The target is a KTSC domain-containing protein.

Target sequence: MPDIQSIERIISIEFSDIVEGTEIVHNKLRIFLKENSFVDIWFSEKIKGRYAYHWDRRNIDDKFYRYDNIPHKKWRSIKTYPHHFHNGSSRKEDTKESDISNDIAGVRRFFSFIKKKIEID

Starting antibody Fv, numbered sequentially along each chain: VH: QVQLVQSGAEVKKPGASVKVSCKASGYTFEDYGINWVRQAPGQGLEWMGWISPNSNNPNYAQKVQGRVTMTADTSTSTAYMDLRSLRSDDTAVYYCARDTFRDKEWGMDVWGQGTTVTVSS VL: DIVMTQTPLSLSVTPGQPASISCKSSQSLLKGGGDDFLYWYLQKPGQPPQLLIYKASNRASGVPDRFSGSGSGTDFTLKISRVEAEDVGIYYCMQLTVEQDTFGQGTKVEIK

A model of the two together, with the target as the first chain:
């Protein structure tokens, strides 16, 4: 299991240009972004290796971006199953193949994606 | 008022283990990380790792990975560093230090008095 | 690993005169938020280290204003505007990545 407190510290340093603050409640790390969106990083206590990374921008552009490895039958055809990416809004959700791992490198890649997205906007 | 008090000096033979304690007082132990730093005679400071007392989950420097265990006991406000398979080049003063991640400064603002560990045959 | 290089390694100063210590990192310590994660510590004779400067230029609580830090990226400087007898000791710079924090080799400051 990735150490959620180490992730909190690493992300706060490496992405300090976009991070406003952080909070840990139980096994969920919430990272508040300066743009007024947030990221939730979650690792299962019950199922080893089970994770979810969720960037919620719905208050800004009505979109969210989520990576997880939660198995669901409707995503069995995705090449990286059970690992998959969600891209959605308050009205619609799309699922794509994931290139994000369940470790510190995966979280760094997720935040690199976030940073690029914020810079384009 | 904020204070870290370490256990006393140790003399060990090569191959033995040593466990150094670091008792905190004057602050909420769970809220701050504890770093371990050592200093060989006549040498500079070497960072060994840190632990989050709240999660009891450490992060070790690569050079000591596999030989060190860092733990924290929140009920006694005490951190421990256990170094195994001692070699003569482990002879050093071992310091514990509180970090200020919570205060967003990240420095090691309070240090213990140091514990001299001598490894000789 | 990020290598921290201090110059000079030893410095003899006449009391009341300024002193300057250089610290260079092998990689930039500047993060996108504008902070350099560079720290200065003083170890007085027979004492544990004490924090002087955090994030390159901020004095820690209780540190006299004759101490100042400057620099950004890879090049950093600690200055003491007027060295006093109590300033004798070994000065260390440190970089912080959380995964592998590293210290410079130290600069010994003496009164001549």
């Amino acid at each position: 299991m990735p150490d959620i407190q180490s992730i909190e510290r690493i992300i706060s340093i490496e992405f300090s240009d976009i991070v406003e603050g952080t909070e840990i409640v139980h096994n969920k790390l919430r990272i508040f972004l300066k743009e007024n969106s947030f990221v939730d990083i979650w690792f299962s206590e019950k199922i080893k290796g089970r994770y979810a990374y969720h960037w919620d921008r719905r208050n800004i552009d009505d979109k969210f971006y989520r990576y997880d490895n939660i198995p669901h039958k409707k995503w069995r055809s995705i090449k990286t199953y059970p690992h998959h990416f969600h891209n959605g809004s308050s009205r619609k959700e799309d699922t794509k193949e994931s290139d994000i791992s369940n470790d510190i490198a995966g979280v760094r890649r997720f935040f690199s994606f976030i940073k690029k997205k914020i810079e384009i906007d | 008022q904020v204070q870290l008090v370490q256990s006393g000096a140790e003399v060990k033979k090569p191959g033995a283990s040593v466990k150094v304690s670091c008792k905190a007082s004057g602050y909420t132990f769970e809220d701050y990380g504890i770093n371990w730093v050592r200093q060989a005679p006549g040498q500079g400071l070497e960072w060994m790792g840190w632990i989050s007392p709240n999660s009891n989950n450490p992060n070790y420097a690569q050079k000591v990975q596999g030989r060190v265990t860092m733990t924290a006991d929140t009920s006694t406000s005490t951190a421990y560093m256990d170094l195994r398979s001692l070699r003569s080049d482990d002879t050093a003063v071992y310091y514990c230090a509180r970090d200020t991640f919570r205060d967003k400064e990240w420095g090691m603002d309070v240090w213990g008095q140091g514990t001299t560990v001598t490894v000789s045959s | 690993d990020i290598v921290m290089t201090q110059t000079p390694l030893s410095l003899s100063v006449t009391p009341g005169q300024p002193a300057s210590i250089s610290c260079k990192s092998s990689q930039s310590l500047l993060k996108g938020g504008g902070d350099d994660f560079l720290y200065w510590y003083l170890q007085k004779p027979g004492q544990p280290p004490q924090l002087l400067i955090y994030k390159a230029s901020n004095r820690a609580s209780g540190v006299p204003d004759r101490f100042s830090g400057s620099g950004s990226g890879t090049d950093f400087t600690l200055k003491i505007s007027r060295v006093e007898a109590e300033d004798v000791g070994i000065y260390y710079c440190m970089q912080l990545t959380v995964e592998q924090d590293t210290f410079g080799q130290g600069t010994k400051v003496e009164i001549k």

Every structure and binding outcome described here was computed rather than measured.

The first mutant had glutamine in place of H:Asp99 (H: and L: mark the antibody's heavy and light chains, and target residues have no prefix). This CDR-H3 aspartate had formed a salt bridge with Arg9. It would seem that the mutation left predicted affinity higher, and the mutant became the incumbent. The glutamine only grazed Arg9, and the antibody shifted on the target. The H:Glu30 backbone gained a hydrogen bond to Gln5, H:Ser55 met Asp3 and H:Phe101 met Ser12, while H:Trp106 and L:Lys31 lost contacts. The new seating probably repaid the lost salt bridge.

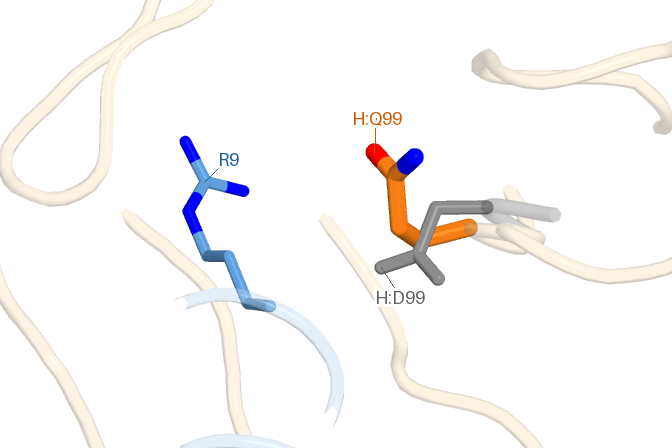
Glutamine in place of H:Asp99 near Arg9, with the old binder laid onto the new pose, the old side chain gray, the new one orange and target residues blue. These views use one predicted model apiece and draw its polar contacts as dashes; the discussion ignores those that don't recur across predictions.

Next came alanine in place of L:Leu96, a CDR-L3 residue that had rested against Ile13 in a target helix. The prediction was for a far worse binder, and the incumbent stayed. No reliable pose emerged, but alanine was plausibly too short to cover the hydrophobic isoleucine.

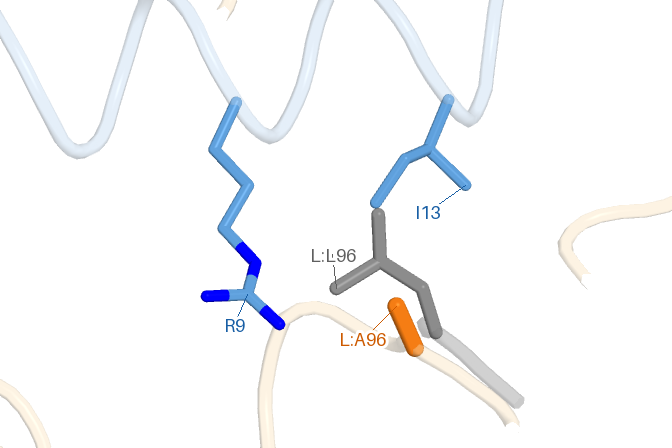
Alanine in place of L:Leu96, with Arg9 and Ile13.

The third mutant put proline in place of H:Asp103, a CDR-H3 residue with no consistent target contact. All told, it was predicted to bind far more strongly, and it became the incumbent. The proline lay against Glu20, Gly21 and Phe32 in the target's strands. H:Phe101 and H:Arg102 gained backbone-to-backbone hydrogen bonds with Thr22, and H:Asp31 bonded to the His26 backbone. The rigid ring may have set the loop in a shape suited to strand pairing, and removing a negative charge near Glu20 may also have helped.

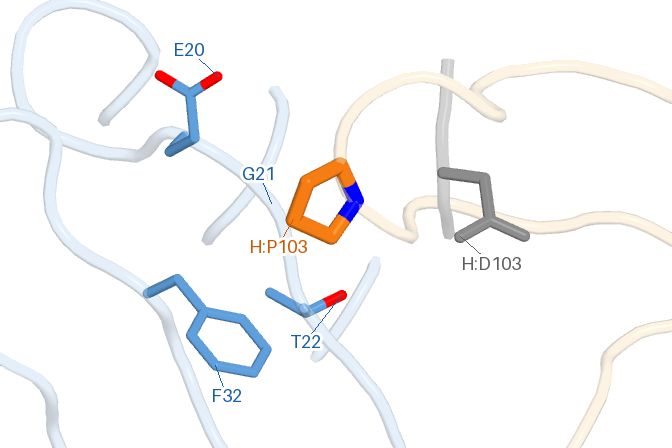
Proline in place of H:Asp103, with Glu20, Gly21, Thr22 and Phe32.

In CDR-H1, asparagine was tried in place of H:Asp31, which had touched Ile24 and hydrogen-bonded to the His26 backbone. Placed in the incumbent, this mutation left modelled binding about where it was, and it was not kept. The amide preserved both contacts and added a bond to the Ile24 backbone, apparently worth little.

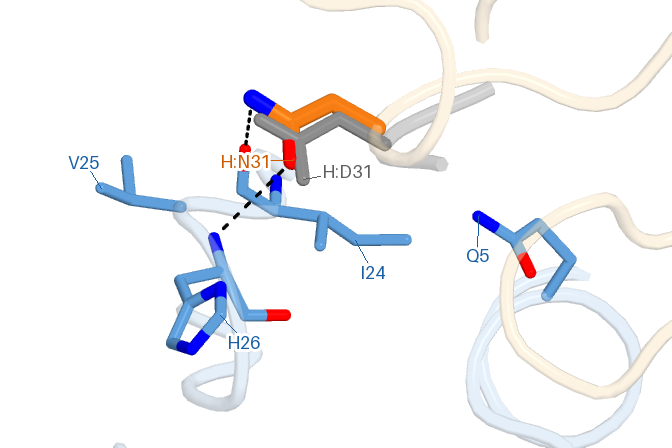
Asparagine in place of H:Asp31, with Gln5, Ile24, Val25 and His26.

The fifth mutant combined asparagine in place of H:Ser52 with phenylalanine in place of L:Leu96. The CDR-H2 serine had hydrogen-bonded to Asp3 and Gln5, and the leucine had covered Ile13. The pair appeared to leave predicted affinity far lower and was dropped. The complex could not be modelled with confidence. Either larger side chain might have crowded a snug site, and the blame could not be divided.

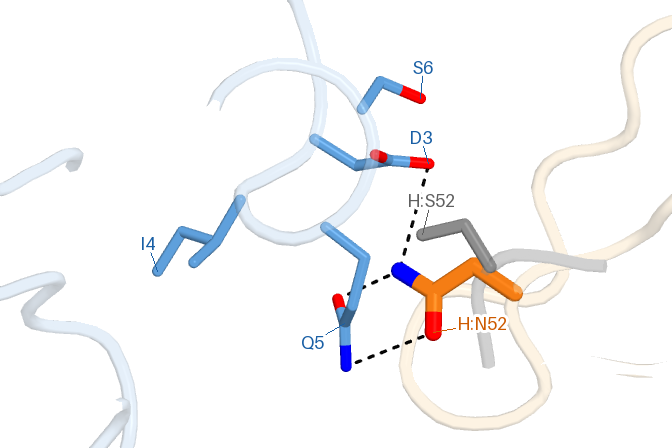
Asparagine in place of H:Ser52, with Asp3, Ile4, Gln5 and Ser6.

Tyrosine then went in place of H:Asp31, the partner of Ile24 and the His26 backbone. The computed verdict was a probably neutral change, so the incumbent stood. Tyrosine spread across Ile24, Val25 and His26 and kept the hydrogen bond, while a backbone bond between L:Gly32 and Asp17 disappeared. The position seemed tolerant, perhaps because each residue tried could still bond to the His26 backbone.

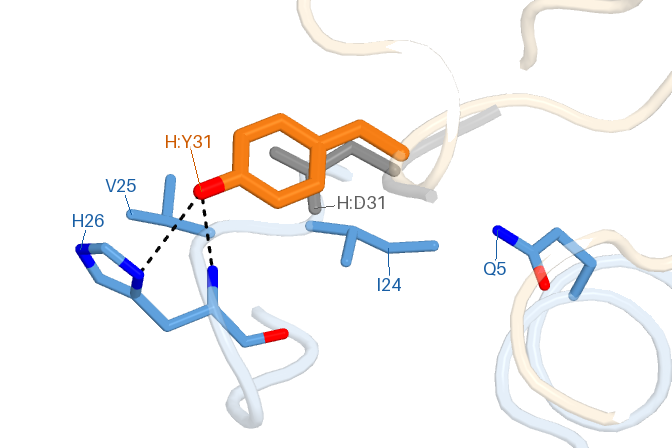
Tyrosine in place of H:Asp31, with Gln5, Ile24, Val25 and His26.

The seventh mutant carried isoleucine in place of L:Thr97, whose backbone in CDR-L3 had hydrogen-bonded to Arg9. Overall, it was expected to bind far more weakly and was set aside. There was no dependable pose to inspect. A backbone contact does not explain why the side chain mattered, though threonine may have helped hold the loop's shape.

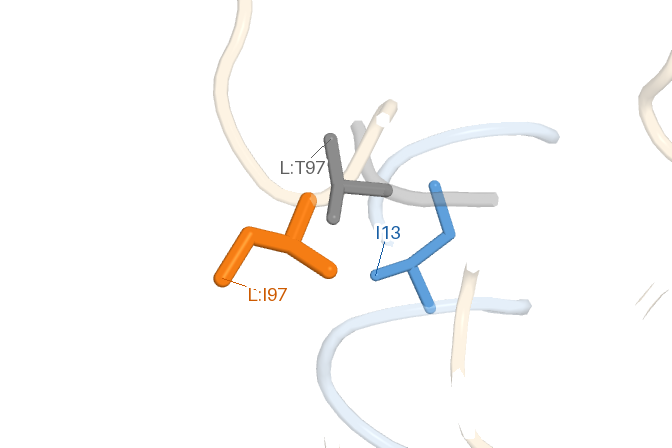
Isoleucine in place of L:Thr97, with Ile13.

Asparagine in place of H:Asp31 returned, now with threonine in place of H:Pro53. The aspartate had contacted Ile24 and His26, and the CDR-H2 proline had leaned on Gln5. Placed in the incumbent, the pair shifted predicted binding favorably, and both were carried forward. The asparagine again bonded to the backbones of Ile24 and His26, and the threonine bonded to Gln5 through both backbone and side chain. Gln5 also gained a bond from the H:Gly33 backbone and contact with H:Asn54, while L:Gly32 lost its bond to Asp17. Since the asparagine alone had been neutral, the gain probably came from the threonine, alone or in concert with it. Unlike proline, threonine offers a backbone NH and a hydroxyl to a glutamine's amide.

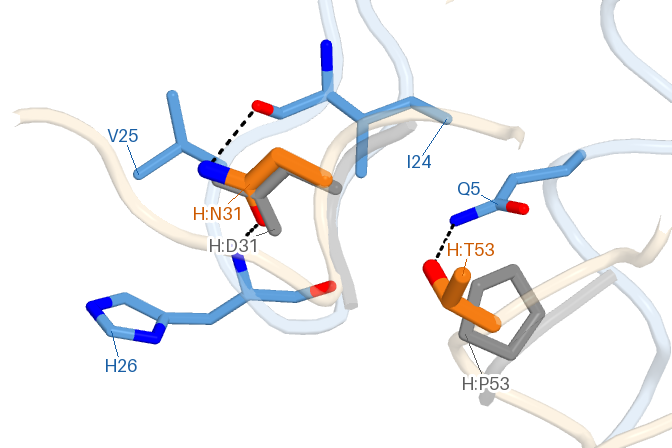
Asparagine in place of H:Asp31 and threonine in place of H:Pro53, with Gln5, Ile24, Val25 and His26.

The ninth mutant had proline in place of H:Phe101 and asparagine in place of L:Gly33. The phenylalanine had lain against Glu8, Arg9 and Ser12 while its backbone paired with Thr22, and the CDR-L1 glycine had only brushed Asp17. Predicted affinity came out far lower, and neither mutation was kept. Of the phenylalanine's partners, proline retained only Glu8, while the asparagine settled against Asp17. H:Gln99 and H:Trp106 gained helix contacts, but H:Asn31 and H:Gly33 lost their hydrogen bonds to the target. Proline, lacking both the aromatic ring and a backbone NH, was a plausible cause, although neither mutation was tested alone.

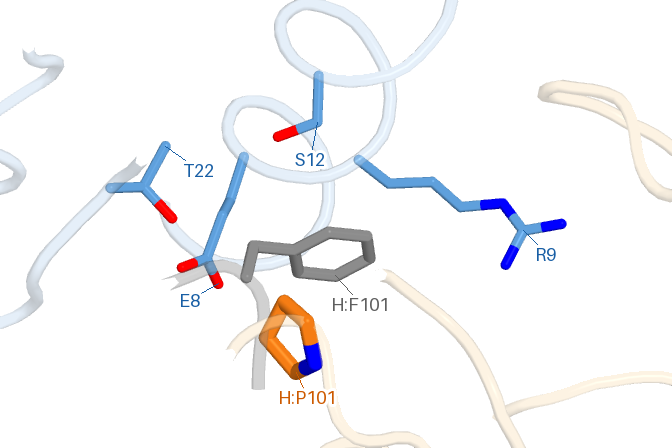
Proline in place of H:Phe101, with Glu8, Arg9, Ser12 and Thr22.

Isoleucine in place of H:Asn54 was paired with lysine in place of L:Gly32. The asparagine had touched Gln5, and the glycine had skimmed Ser16 and Asp17. The prediction read as probably neutral, leaving the incumbent unchanged. Isoleucine reached Ile4 as well as Gln5, while the lysine sat near the target's Lys115. Extra packing and charge repulsion may have cancelled, or neither may have mattered much.

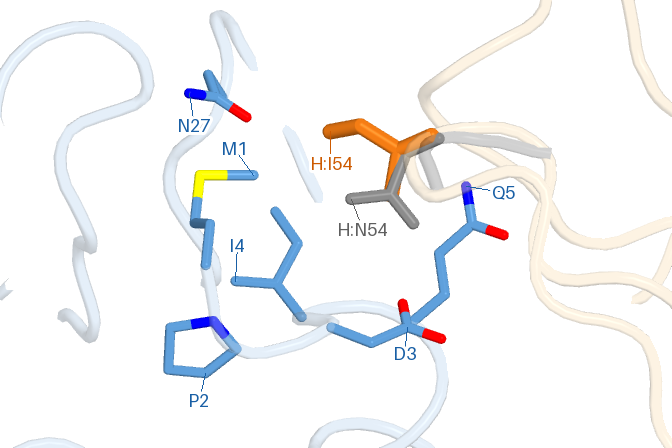
Isoleucine in place of H:Asn54, with Met1, Pro2, Asp3, Ile4, Gln5 and Asn27.

The eleventh mutant had phenylalanine in place of H:Tyr32 and lysine in place of H:Gln99, residues in marginal contact with Gln5 and Arg9, respectively. All told, it was predicted to bind about as well as the incumbent and was not adopted. The phenylalanine still scarcely reached Gln5, the lysine put a positive charge beside Arg9, and L:Gly32 regained its backbone bond with Asp17. Together with the first mutant, this suggested that complementing Arg9's charge was not this position's job.

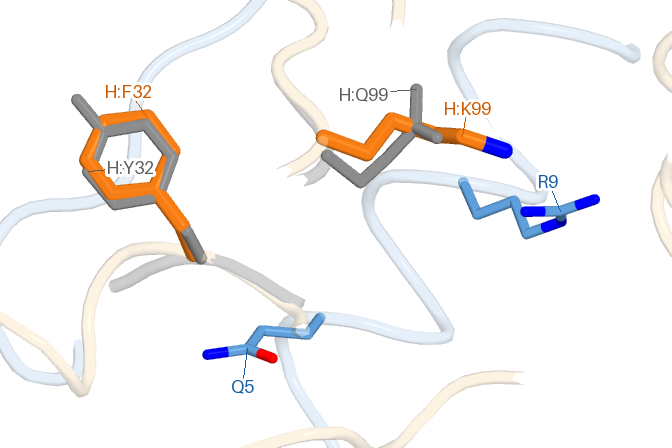
Lysine in place of H:Gln99 and phenylalanine in place of H:Tyr32, with Gln5 and Arg9.

Serine followed in place of L:Gly32, which had lightly touched Ser16 and Asp17. Introduced into the incumbent, it left computed binding essentially unchanged and was not retained. The serine only grazed Asp17, as might be expected at the rim of an interface.

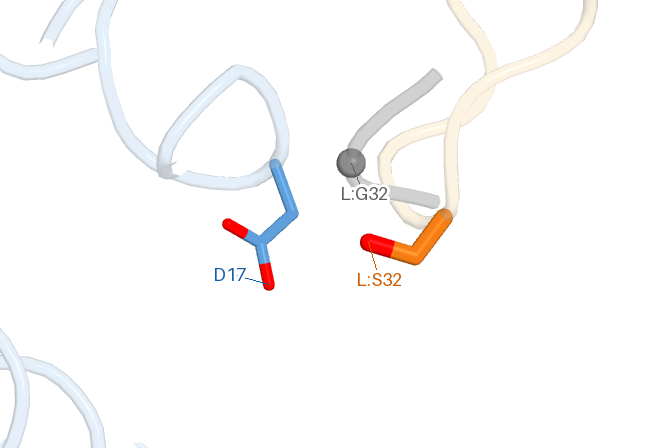
Serine in place of L:Gly32 near Asp17, with the old binder laid onto the new pose.

Another CDR-L1 mutant put serine in place of L:Phe37, whose ring had rested on Ile13 and Ser16. This seemed to leave predicted affinity where it was, and the incumbent remained. Serine made no lasting target contact, while H:Trp106 picked up Val19. Either the ring had contributed little or the new contact made up for it.

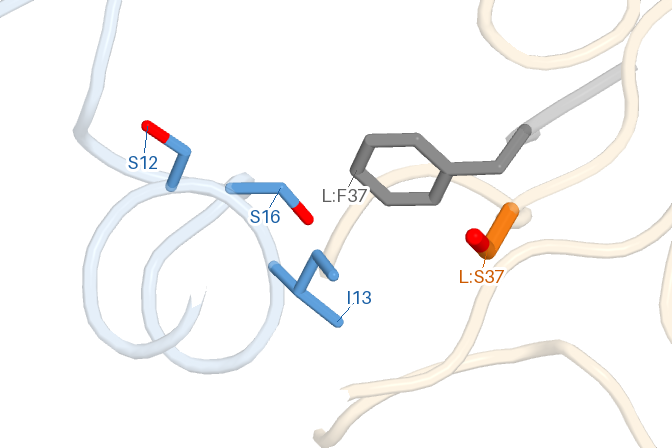
Serine in place of L:Phe37, with Ser12, Ile13 and Ser16.

Leucine was then tried in place of H:Pro103, which had nestled against Glu20, Gly21 and Phe32. The prediction pointed to a worse binder, so the proline stayed. Leucine touched the same residues, and the H:Phe101 backbone gained a bond to Thr22 while H:Trp106 reached Val19. The contacts therefore did not explain the decline. Proline's advantage over both aspartate and leucine more likely lay in restraining the loop.

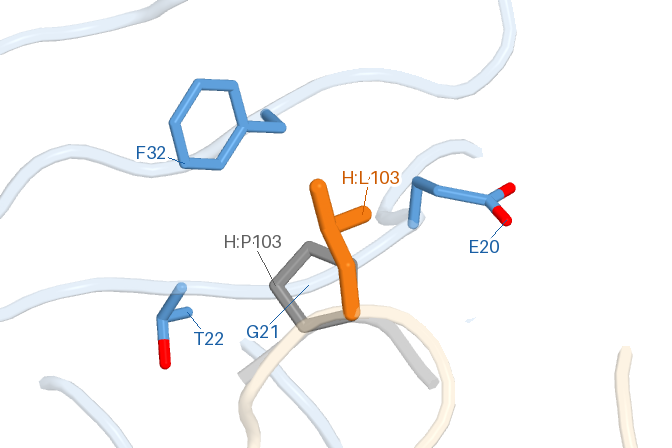
Leucine in place of H:Pro103, with Glu20, Gly21, Thr22 and Phe32.

The best design overall was the eighth mutant, with asparagine in place of H:Asp31, threonine in place of H:Pro53, glutamine in place of H:Asp99 and proline in place of H:Asp103. Its interface was modelled with confidence, and it was predicted to bind far better than the start.

Its sequence: VH: QVQLVQSGAEVKKPGASVKVSCKASGYTFENYGINWVRQAPGQGLEWMGWISTNSNNPNYAQKVQGRVTMTADTSTSTAYMDLRSLRSDDTAVYYCARQTFRPKEWGMDVWGQGTTVTVSS VL: DIVMTQTPLSLSVTPGQPASISCKSSQSLLKGGGDDFLYWYLQKPGQPPQLLIYKASNRASGVPDRFSGSGSGTDFTLKISRVEAEDVGIYYCMQLTVEQDTFGQGTKVEIK

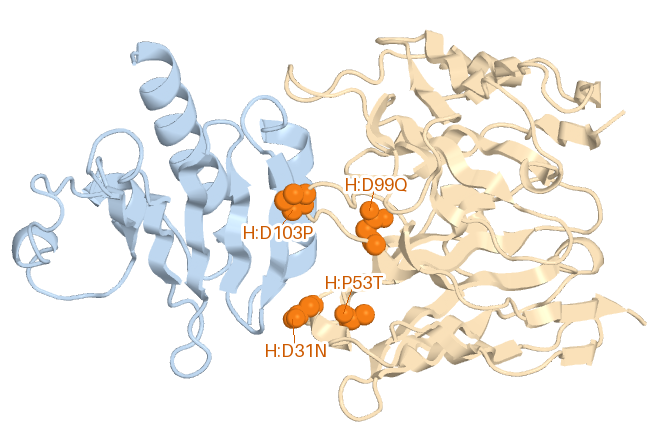
The whole final complex, with the target pale blue, the binder pale orange and the side chains that differ from the start as orange spheres.

The predictions favored a binder that engaged the target's helix and neighboring strands together. CDR-H3 bridged them, with aromatic H:Phe101 on the helix, the backbones of H:Phe101 and H:Arg102 paired with Thr22, and rigid H:Pro103 against the strands. Around Asp3 and Gln5, the preferred design used small hydrogen-bonding side chains, notably H:Ser52 and H:Thr53. CDR-L3 supplied medium-sized, hydrophobic L:Leu96 for Ile13, along with backbone bonds and an L:Asp101 salt bridge for Arg9, while neutral H:Gln99 fared better than an aspartate. Positions H:31, L:32 and L:37 tolerated the substitutions tried. The predictions argued against shrinking L:Leu96, putting isoleucine at L:97 or giving up the proline at H:103. With less certainty about the individual mutations, they also disfavored enlarging H:Ser52 and L:Leu96 together, and combining proline at H:101 with asparagine at L:33.